Edits to an antibody Fv against a 2-oxoacid:acceptor oxidoreductase subunit

Target, Bacteroidota 2-oxoacid:acceptor oxidoreductase subunit alpha (possibly a single domain): MYGDKDDAELLIVGFGSTFGHLYSAMEELRAKGRKAAIAQFKYINPLPANTSEVLKRYPKVVVAEQNMGQLATYLRSKVDGFVPEQFNQVKGQPFVVSELVEAFGRMFTD

Starting Fv: VH: QVQLQQSDAELVKPGASVKISCKASGYTFTNAQIHWVKQKPEQGLEWIGYIDLKDGNTKYNEKFKGKATLTADKSSSTAYMQLNSLTSEDSAVYFCKMRRPSYWGQGTTLTVSS VL: DIVMTQSQKFMSTSLGNRVSVTCKASQNVYSFFAWFQQKPGQSPKTLIYSIDRRASGVPDRFTGSGSGTDFTLTINNVQSEDLAEYFCQQNYDFPLTFGGGTKLEIK

Structure prediction before any mutation:
């Protein structure tokens, strides 16, 4: 867990090698005065014991992945009542930080 | 409901200081940045800065560094803006605004009269 | 500083008409863009945030659109209570900056 862990408006959830770009997007949002946190999974089977608590703590959660939503679907199957925002990118390229900032920025209330 | 109540209008002499208050009430203080905005008659809006009521962190517009000082009392959910070395250019309506949710105070009119 | 430009300072329209207020940013502000309404003698009120999302209690005849540097507030079916000044704002980078305002007159 990184960022504004106690008072984030947006939790960014990722898995594996996407961390660098997601972290950079979170830090840009925080530098502009937004409250954001990131939870990056290293392992998802089994999920960490506190996964449900963390995912339900924040008013808005986005699952960002470089596929059609496999992580989001998996988490919904394991965490009751969890329906996140999704940012799915199937380009065969790494995330572009500016695209993450634009997409995540729309998930904040003013 | 969230409400921002600002202190009453002020009439002051040049060179004096003034402290304007902004009391937040309601159920939405999980992320309480209080922003301050200046509006002169028939002119646009200028952002002065913000203070986070939770941790006291501030950010200032460089134009207002040295002119404005932002403070807060977390226990009363009140933000304050002190304006120093007042001149006629400081005569304006000053608003506080909560960022999340977005609510505006009623405004405090400051008149600096020689 | 990011300059926000509202090229029309005044606009006049009739009840029931559609009007559009435009705003241009001097650089990309992504989705960090809002519209405010200020009626005579009142404090500003947030109408639109994140380009196109209406604030609570704002009628659906107010819509926001645009991207990056070019933004539009559209008011459909203009009502008499829409007599106000409309300001754009970027909240992407510090200092936060506002457009110069557009005053809407209703005949």
């Amino acid at each position: 867990m990184y960022g504004d862990k106690d008072d984030a408006e947006l939790l960014i959830v990722g898995f594996g090698s996407t961390f660098g770009h997601l972290y950079s997007a979170m830090e840009e949002l925080r530098a502009k005065g937004r409250k954001a946190a990131i939870a990056q999974f290293k392992y998802i089977n089994p999920l960490p014991a506190n996964t449900s608590e963390v995912l339900k703590r924040y008013p808005k959660v986005v699952v960002a992945e470089q596929n059609m939503g496999q992580l989001a679907t998996y988490l919904r199957s394991k965490v009751d009542g969890f329906v996140p925002e999704q940012f799915n990118q199937v380009k065969g390229q790494p995330f572009v930080v500016s695209e993450l900032v634009e997409a995540f920025g729309r998930m904040f209330t003013d | 409901q969230v409400q921002l109540q600002q202190s009453d209008a002020e009439l002051v002499k040049p060179g004096a200081s003034v402290k304007i208050s902004c009391k937040a009430s309601g159920y939405t203080f999980t992320n309480a940045q209080i922003h301050w905005v200046k509006q002169k008659p028939e002119q646009g809006l200028e952002w002065i800065g913000y203070i986070d009521l939770k941790d006291g962190n501030t950010k200032y517009n460089e134009k207002f560094k040295g002119k404005a000082t932002l403070t807060a009392d977390k226990s009363s959910s009140t933000a304050y803006m002190q304006l120093n070395s007042l001149t006629s250019e400081d005569s304006a309506v000053y608003f506080c605004k909560m960022r999340r949710p977005s609510y505006w105070g009623q405004g405090t009119t400051l008149t600096v009269s020689s | 500083d990011i300059v926000m430009t509202q090229s029309q300072k005044f606009m006049s329209t009739s009840l029931g008409n559609r009007v559009s207020v435009t705003c241009k940013a001097s650089q990309n502000v992504y989705s960090f863009f809002a519209w405010f309404q200020q009626k005579p003698g009142q404090s500003p009120k947030t109408l639109i945030y994140s380009i196109d999302r209406r604030a609570s209690g704002v009628p659906d005849r107010f819509t926001g659109s645009g991207s990056g540097t070019d933004f539009t507030l559209t008011i459909n079916n203009v009502q008499s209570e829409d007599l106000a000044e409309y300001f754009c704002q970027q909240n992407y980078d510090f200092p936060l900056t506002f457009g110069g305002g557009t005053k809407l007159e209703i005949k």

The site comprised target helix residues between E28 and K32 and between S98 and R106, strand residue K35, and loops including D7, E9, G33, R34, T109 and D110. The heavy chain mainly faced the loops and strand, and the light chain covered the helices and shared the target's C-terminal tail. Residues are numbered sequentially along each chain, not by an antibody scheme. All structures and binding outcomes here were computed, and none was measured.

Round 1. Heavy-chain N31→S + light-chain S31→P changed both CDR1 loops. The asparagine had rested against target K35, and the serine had hydrogen-bonded to the backbone of target E102 and R106. Given these edits, the model expected improved binding, and they entered the running best. The proline lay against target E102, G105 and R106, while the new serine only grazed K35. A rigid ring may suit the helix face exposed around glycine, though neither edit was tested alone.

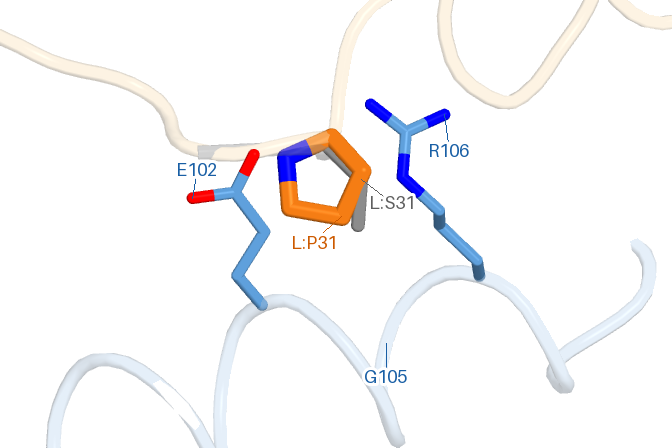
Light-chain S31→P beside target E102, G105 and R106, with the old side chain gray, the new one orange and target residues blue. Each close-up shows one of several predicted models, with close polar atoms joined by dashes; the text goes by what most predictions agree on, which may be fewer bonds.

Round 2. Light-chain P31→G + I51→G removed that ring and an isoleucine that had grazed target R106. Carrying both, the binder was predicted to attach less firmly, so the running best stood. Light-chain G31 only brushed the helix, and G51 made no lasting contact. Lost packing and looser loops were both plausible causes.

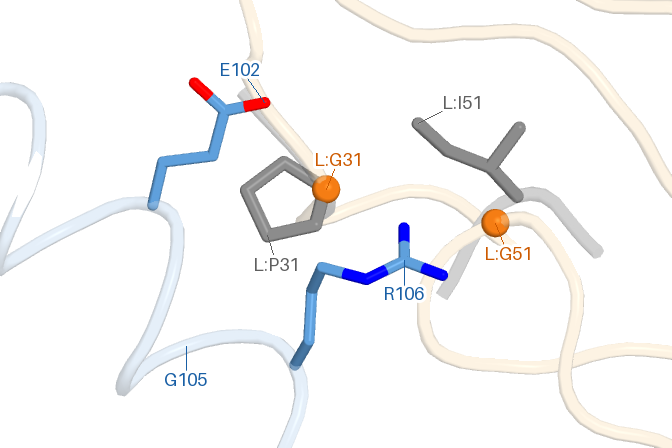
Light-chain P31→G + I51→G with target E102, G105 and R106.

Round 3. Heavy-chain R100→Y + light-chain D52→E altered residues that had formed salt bridges with target E9 and R106, respectively. The computed estimate was that binding stayed about the same, and neither edit was kept. The tyrosine lay against target E9, P59 and T109, and the glutamate preserved the bridge to R106. Aromatic packing may have made up for the arginine's lost charge pair.

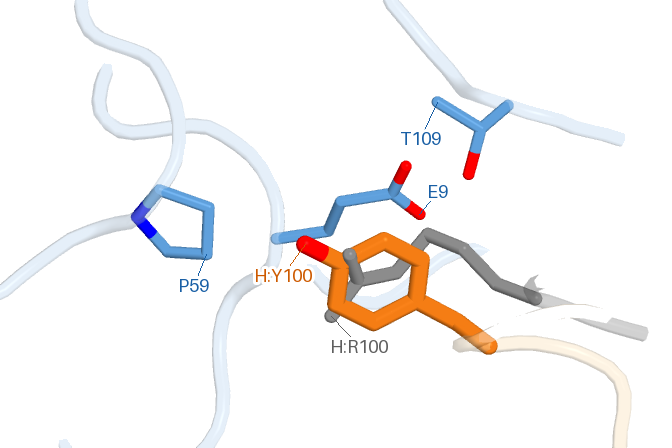
Heavy-chain R100→Y with target E9, P59 and T109.

Round 4. Light-chain D52→Y replaced the aspartate paired with target R106. This edit pushed predicted binding sharply downward and was dropped. The tyrosine scarcely reached R106, and light-chain Y92 and D93 lost contacts on the other target helix. Since glutamate had been tolerated, the position probably needed a negative charge opposite the arginine.

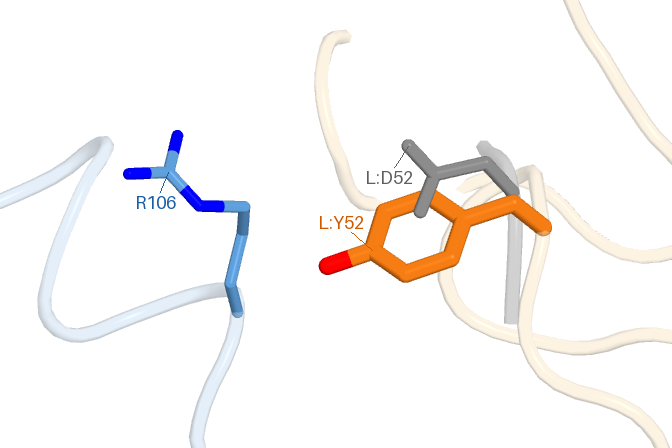
Light-chain D52→Y with target R106.

Round 5. Heavy-chain T30→S + light-chain R53→K changed a threonine lying against target P59 and an arginine grazing target R106. In short, the forecast was better binding, and both joined the running best. The serine brushed target D6 and D7, the lysine settled against R106, and heavy-chain K54 gained a salt bridge with target D7. Slimmer side chains may have let both chains seat better, but their shares could not be separated.

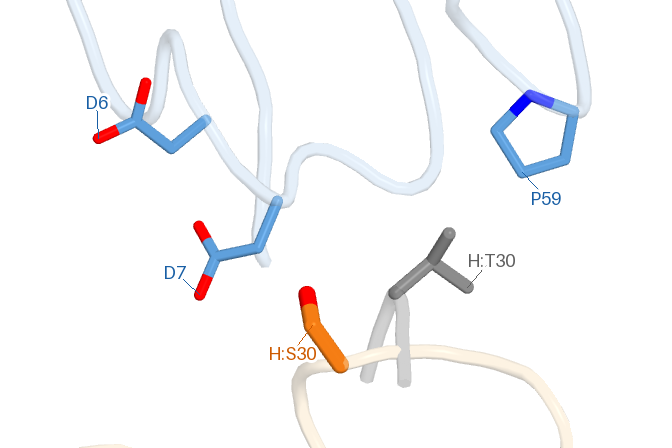
Heavy-chain T30→S with target D6, D7 and P59.

Round 6. Light-chain F32→Q + K53→D replaced a ring set against target L29, R34 and G105, and the lysine beside target R106. Given this pair, the model expected greatly diminished binding, and the running best was retained. The binder shifted, the glutamine hydrogen-bonded to the backbone of target G105, and the aspartate found no stable partner. A polar amide was probably a poor substitute on this partly nonpolar patch, though the charge reversal may also have contributed.

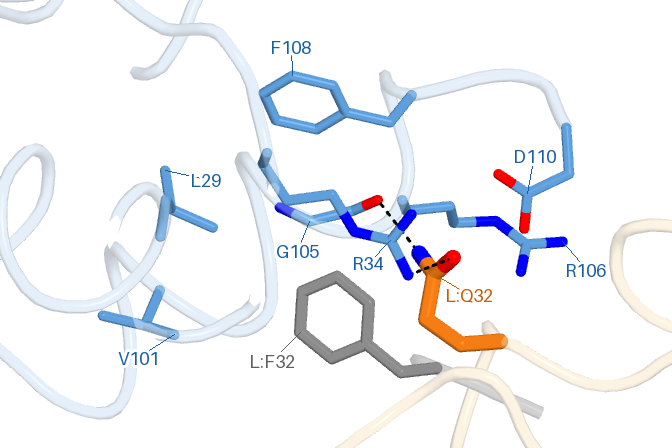
Light-chain F32→Q with nearby target residues including L29, R34 and G105.

Round 7. Light-chain P31→R + Y49→R replaced the proline on the target helix and a framework tyrosine lying against target T109 and D110. With both arginines, the binder was predicted to attach far less firmly, and they were discarded. No reliable binding arrangement emerged, so new contacts could not be assigned. Crowding or repulsion near target R106 was possible but unconfirmed.

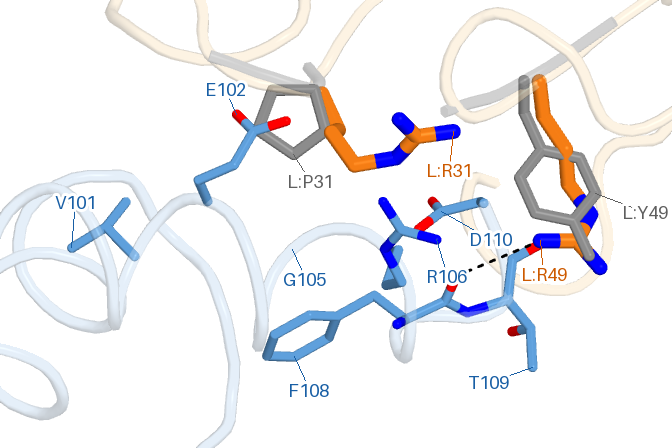
Light-chain P31→R + Y49→R with target residues including E102, R106, T109 and D110.

Round 8. Light-chain F32→L + S50→A changed the same phenylalanine and a serine that had skimmed target G105, R106 and F108. The estimate was that this weakened binding, leaving the running best in place. The binder again moved, putting the leucine against target F108, T109 and D110 and the alanine against T109. Both phenylalanine replacements accompanied a shift, suggesting that the ring helped position the Fv, although neither was isolated.

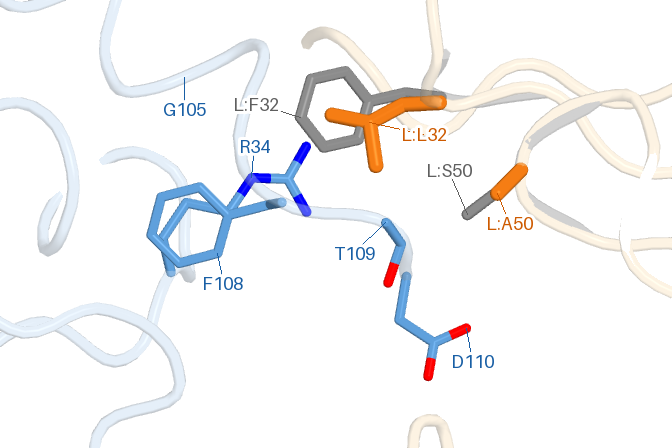
Light-chain F32→L + S50→A with target R34, G105, F108, T109 and D110, the old binder laid onto the new pose.

Round 9. Heavy-chain P101→K replaced a CDR-H3 proline that had no persistent target contact. The edit moved predicted binding upward and was carried forward. The lysine's backbone hydrogen-bonded to the backbone of target T109. Proline lacks an amide hydrogen and restricts loop shape, so its removal may have mattered more than the added charge.

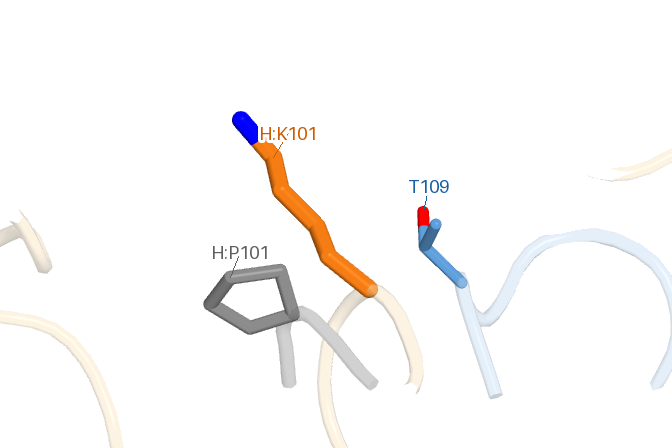
Heavy-chain P101→K with target T109.

Round 10. Heavy-chain S31→N + light-chain P31→A restored the original asparagine, where serine now touched target K35, and replaced the proline against target E102, G105 and R106. The outlook was much worse binding, and neither edit was adopted. The alanine kept only R106, and the asparagine grazed target D7. Heavy-chain links to target K35, T109 and D110 also disappeared, suggesting a disturbance beyond the edited positions.

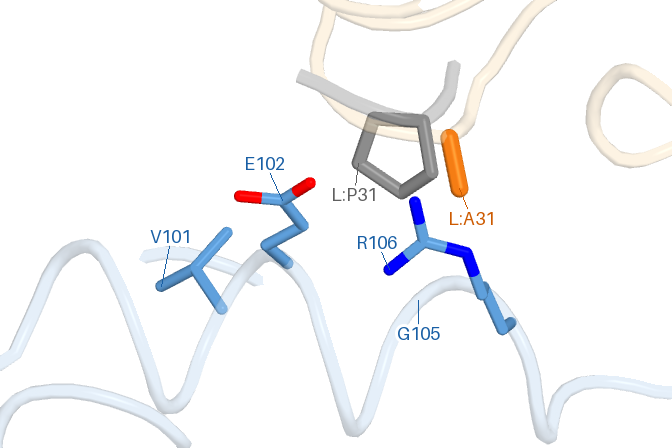
Light-chain P31→A with target V101, E102, G105 and R106.

Round 11. Heavy-chain Q33→H + light-chain F94→W changed a glutamine hydrogen-bonded to the backbone of target G33 and a phenylalanine against target K32 and G33. Given these edits, the model expected far poorer binding, so the running best stood. The histidine touched target G33 and K35 without that bond, while the tryptophan added one to the backbone of target A31. Extra bulk around this turn may have displaced the heavy chain, which lost the same links as in round 10.

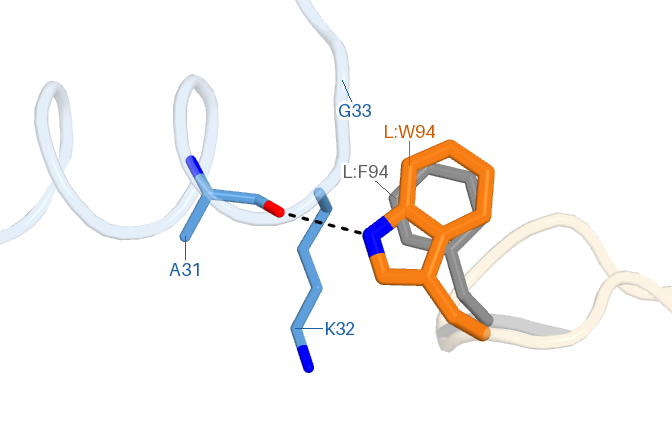
Light-chain F94→W with target A31, K32 and G33.

Round 12. Heavy-chain S102→R + light-chain Y92→P replaced a serine grazing target D110 and a tyrosine that hydrogen-bonded to target E28 and leaned on K32. So edited, the binder was predicted to hold less firmly, and both were dropped. The arginine made no lasting contact, and the proline retained only a backbone hydrogen bond to target K32. Losing the tyrosine's reach to E28, or the heavy-chain K101 bond to target T109, could have been responsible.

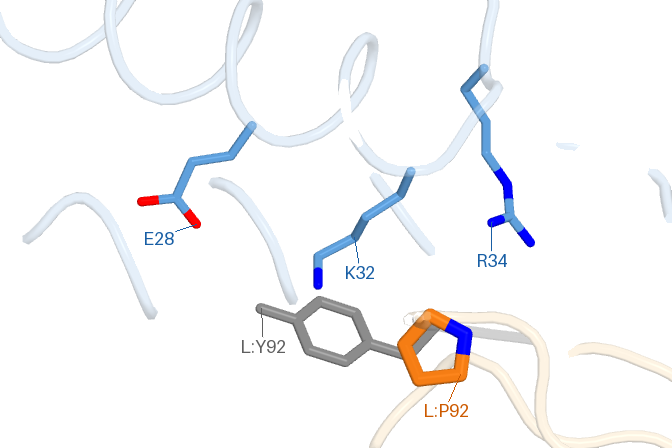
Light-chain Y92→P with target E28, K32 and R34.

Round 13. Heavy-chain S102→G + light-chain A55→H changed the same serine and an alanine with no regular target contact. The computed estimate was stronger binding, and the pair entered the running best. The glycine still only brushed target D110, and the histidine remained out of steady contact. The contacts did not explain the gain.

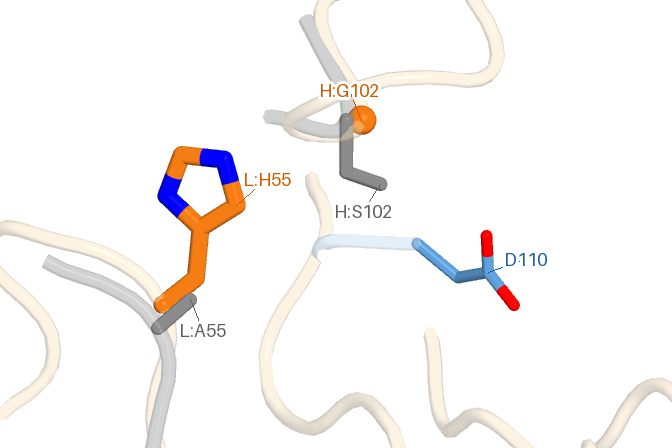
Heavy-chain S102→G + light-chain A55→H with target D110.

Round 14. Light-chain N91→L replaced an asparagine that hydrogen-bonded to target R34 through both backbone and side chain. Predicted binding essentially did not move, and the edit was not kept. The leucine preserved the backbone bond, suggesting that the side-chain bond was dispensable.

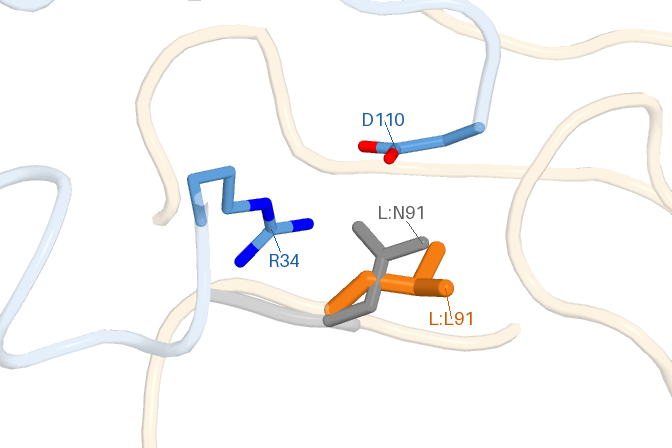
Light-chain N91→L with target R34 and D110.

Round 15. Heavy-chain D52→E lengthened an acid that bridged to target K35 but also lay near the like-charged target D7. The forecast was little change in binding, so aspartate stayed. Both heavy-chain E52 and D55 lacked the bridge to K35, but neither crowded D7, which paired with heavy-chain K54. These electrostatic changes may have roughly cancelled.

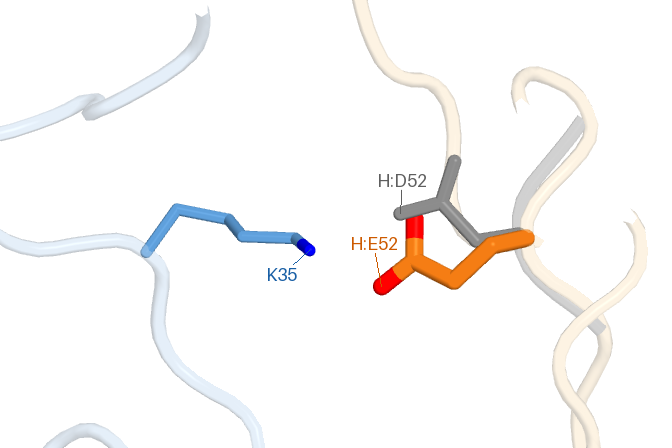
Heavy-chain D52→E with target K35.

Round 16. Heavy-chain S30→H + light-chain P31→H replaced a serine grazing target D6 and D7 and the proline on the target helix. Given the two histidines, the model expected severely diminished binding, and they were discarded. The heavy-chain histidine hydrogen-bonded to the backbone of target A8, and the light-chain one bonded to target R106 but lost G105. The added polar contacts may not have compensated for proline's close fit.

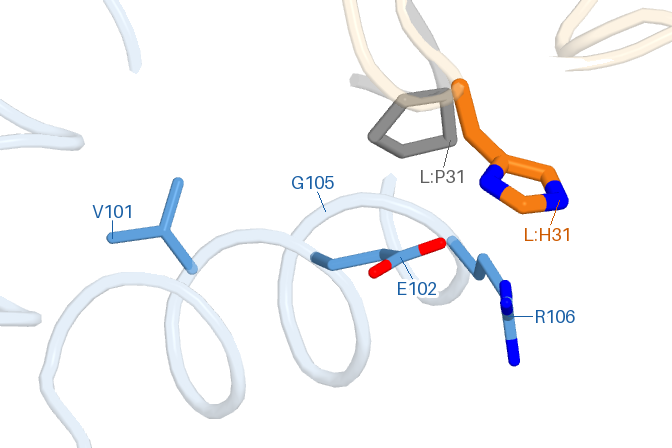
Light-chain P31→H with target V101, E102, G105 and R106.

Round 17. Light-chain Y30→P + N91→S replaced a tyrosine spanning target S98, V101 and E102, and the asparagine bonded to target R34. With both, the binder was predicted to attach about as firmly, and the running best was unchanged. The proline only skimmed E102, while the serine kept both kinds of bond to R34. The tyrosine's packing therefore seemed expendable, unless the serine offset its loss.

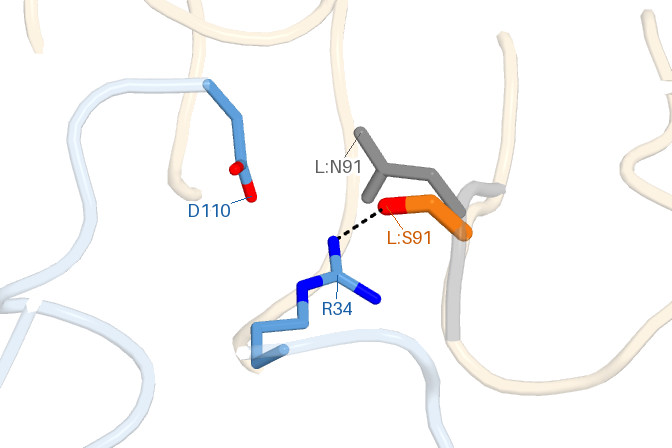
Light-chain N91→S with target R34 and D110.

The overall best was the round 13 design, carrying heavy-chain T30→S + N31→S + P101→K + S102→G and light-chain S31→P + R53→K + A55→H. Its interface was modelled with confidence, and its predicted binding was far better than that of the starting Fv.

Final Fv: VH: QVQLQQSDAELVKPGASVKISCKASGYTFSSAQIHWVKQKPEQGLEWIGYIDLKDGNTKYNEKFKGKATLTADKSSSTAYMQLNSLTSEDSAVYFCKMRRKGYWGQGTTLTVSS VL: DIVMTQSQKFMSTSLGNRVSVTCKASQNVYPFFAWFQQKPGQSPKTLIYSIDKRHSGVPDRFTGSGSGTDFTLTINNVQSEDLAEYFCQQNYDFPLTFGGGTKLEIK

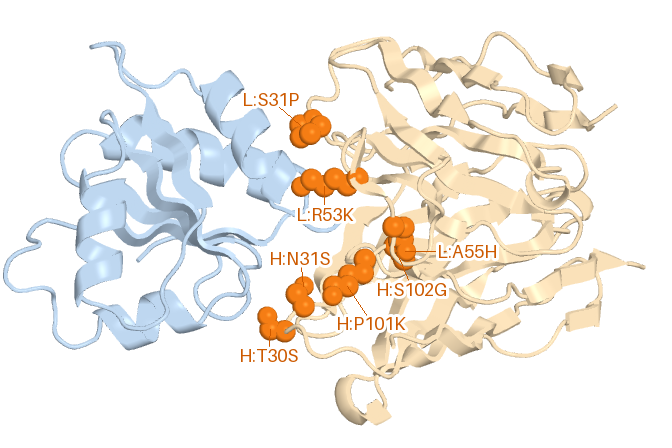
The final complex, with the target pale blue, the binder pale orange and side chains that differ from the start as orange spheres.

Against this target, the predictions favored an acid at light-chain 52 opposite target R106, and a non-proline residue at heavy-chain 101 (only lysine was tried) able to bond to the backbone of target T109. Single edits supported both preferences. Paired edits pointed to proline at light-chain 31 against target E102, G105 and R106, and phenylalanine at light-chain 32 against target L29, R34 and G105. They also favored keeping light-chain Y49 on the target's tail, light-chain Y92 at target E28, and small residues at heavy-chain 30, 31 and 102. Heavy-chain R99 and light-chain D93, never edited, supplied charge pairs with target E9 and D110 and with target K32, respectively.

Light-chain 30 and 91 and heavy-chain 52 and 100 appeared more tolerant. The predictions disfavored losing the acid facing target R106, replacing light-chain P31 or F32, and jointly enlarging heavy-chain Q33 and light-chain F94 around target G33, even where a replacement brought new hydrogen bonds.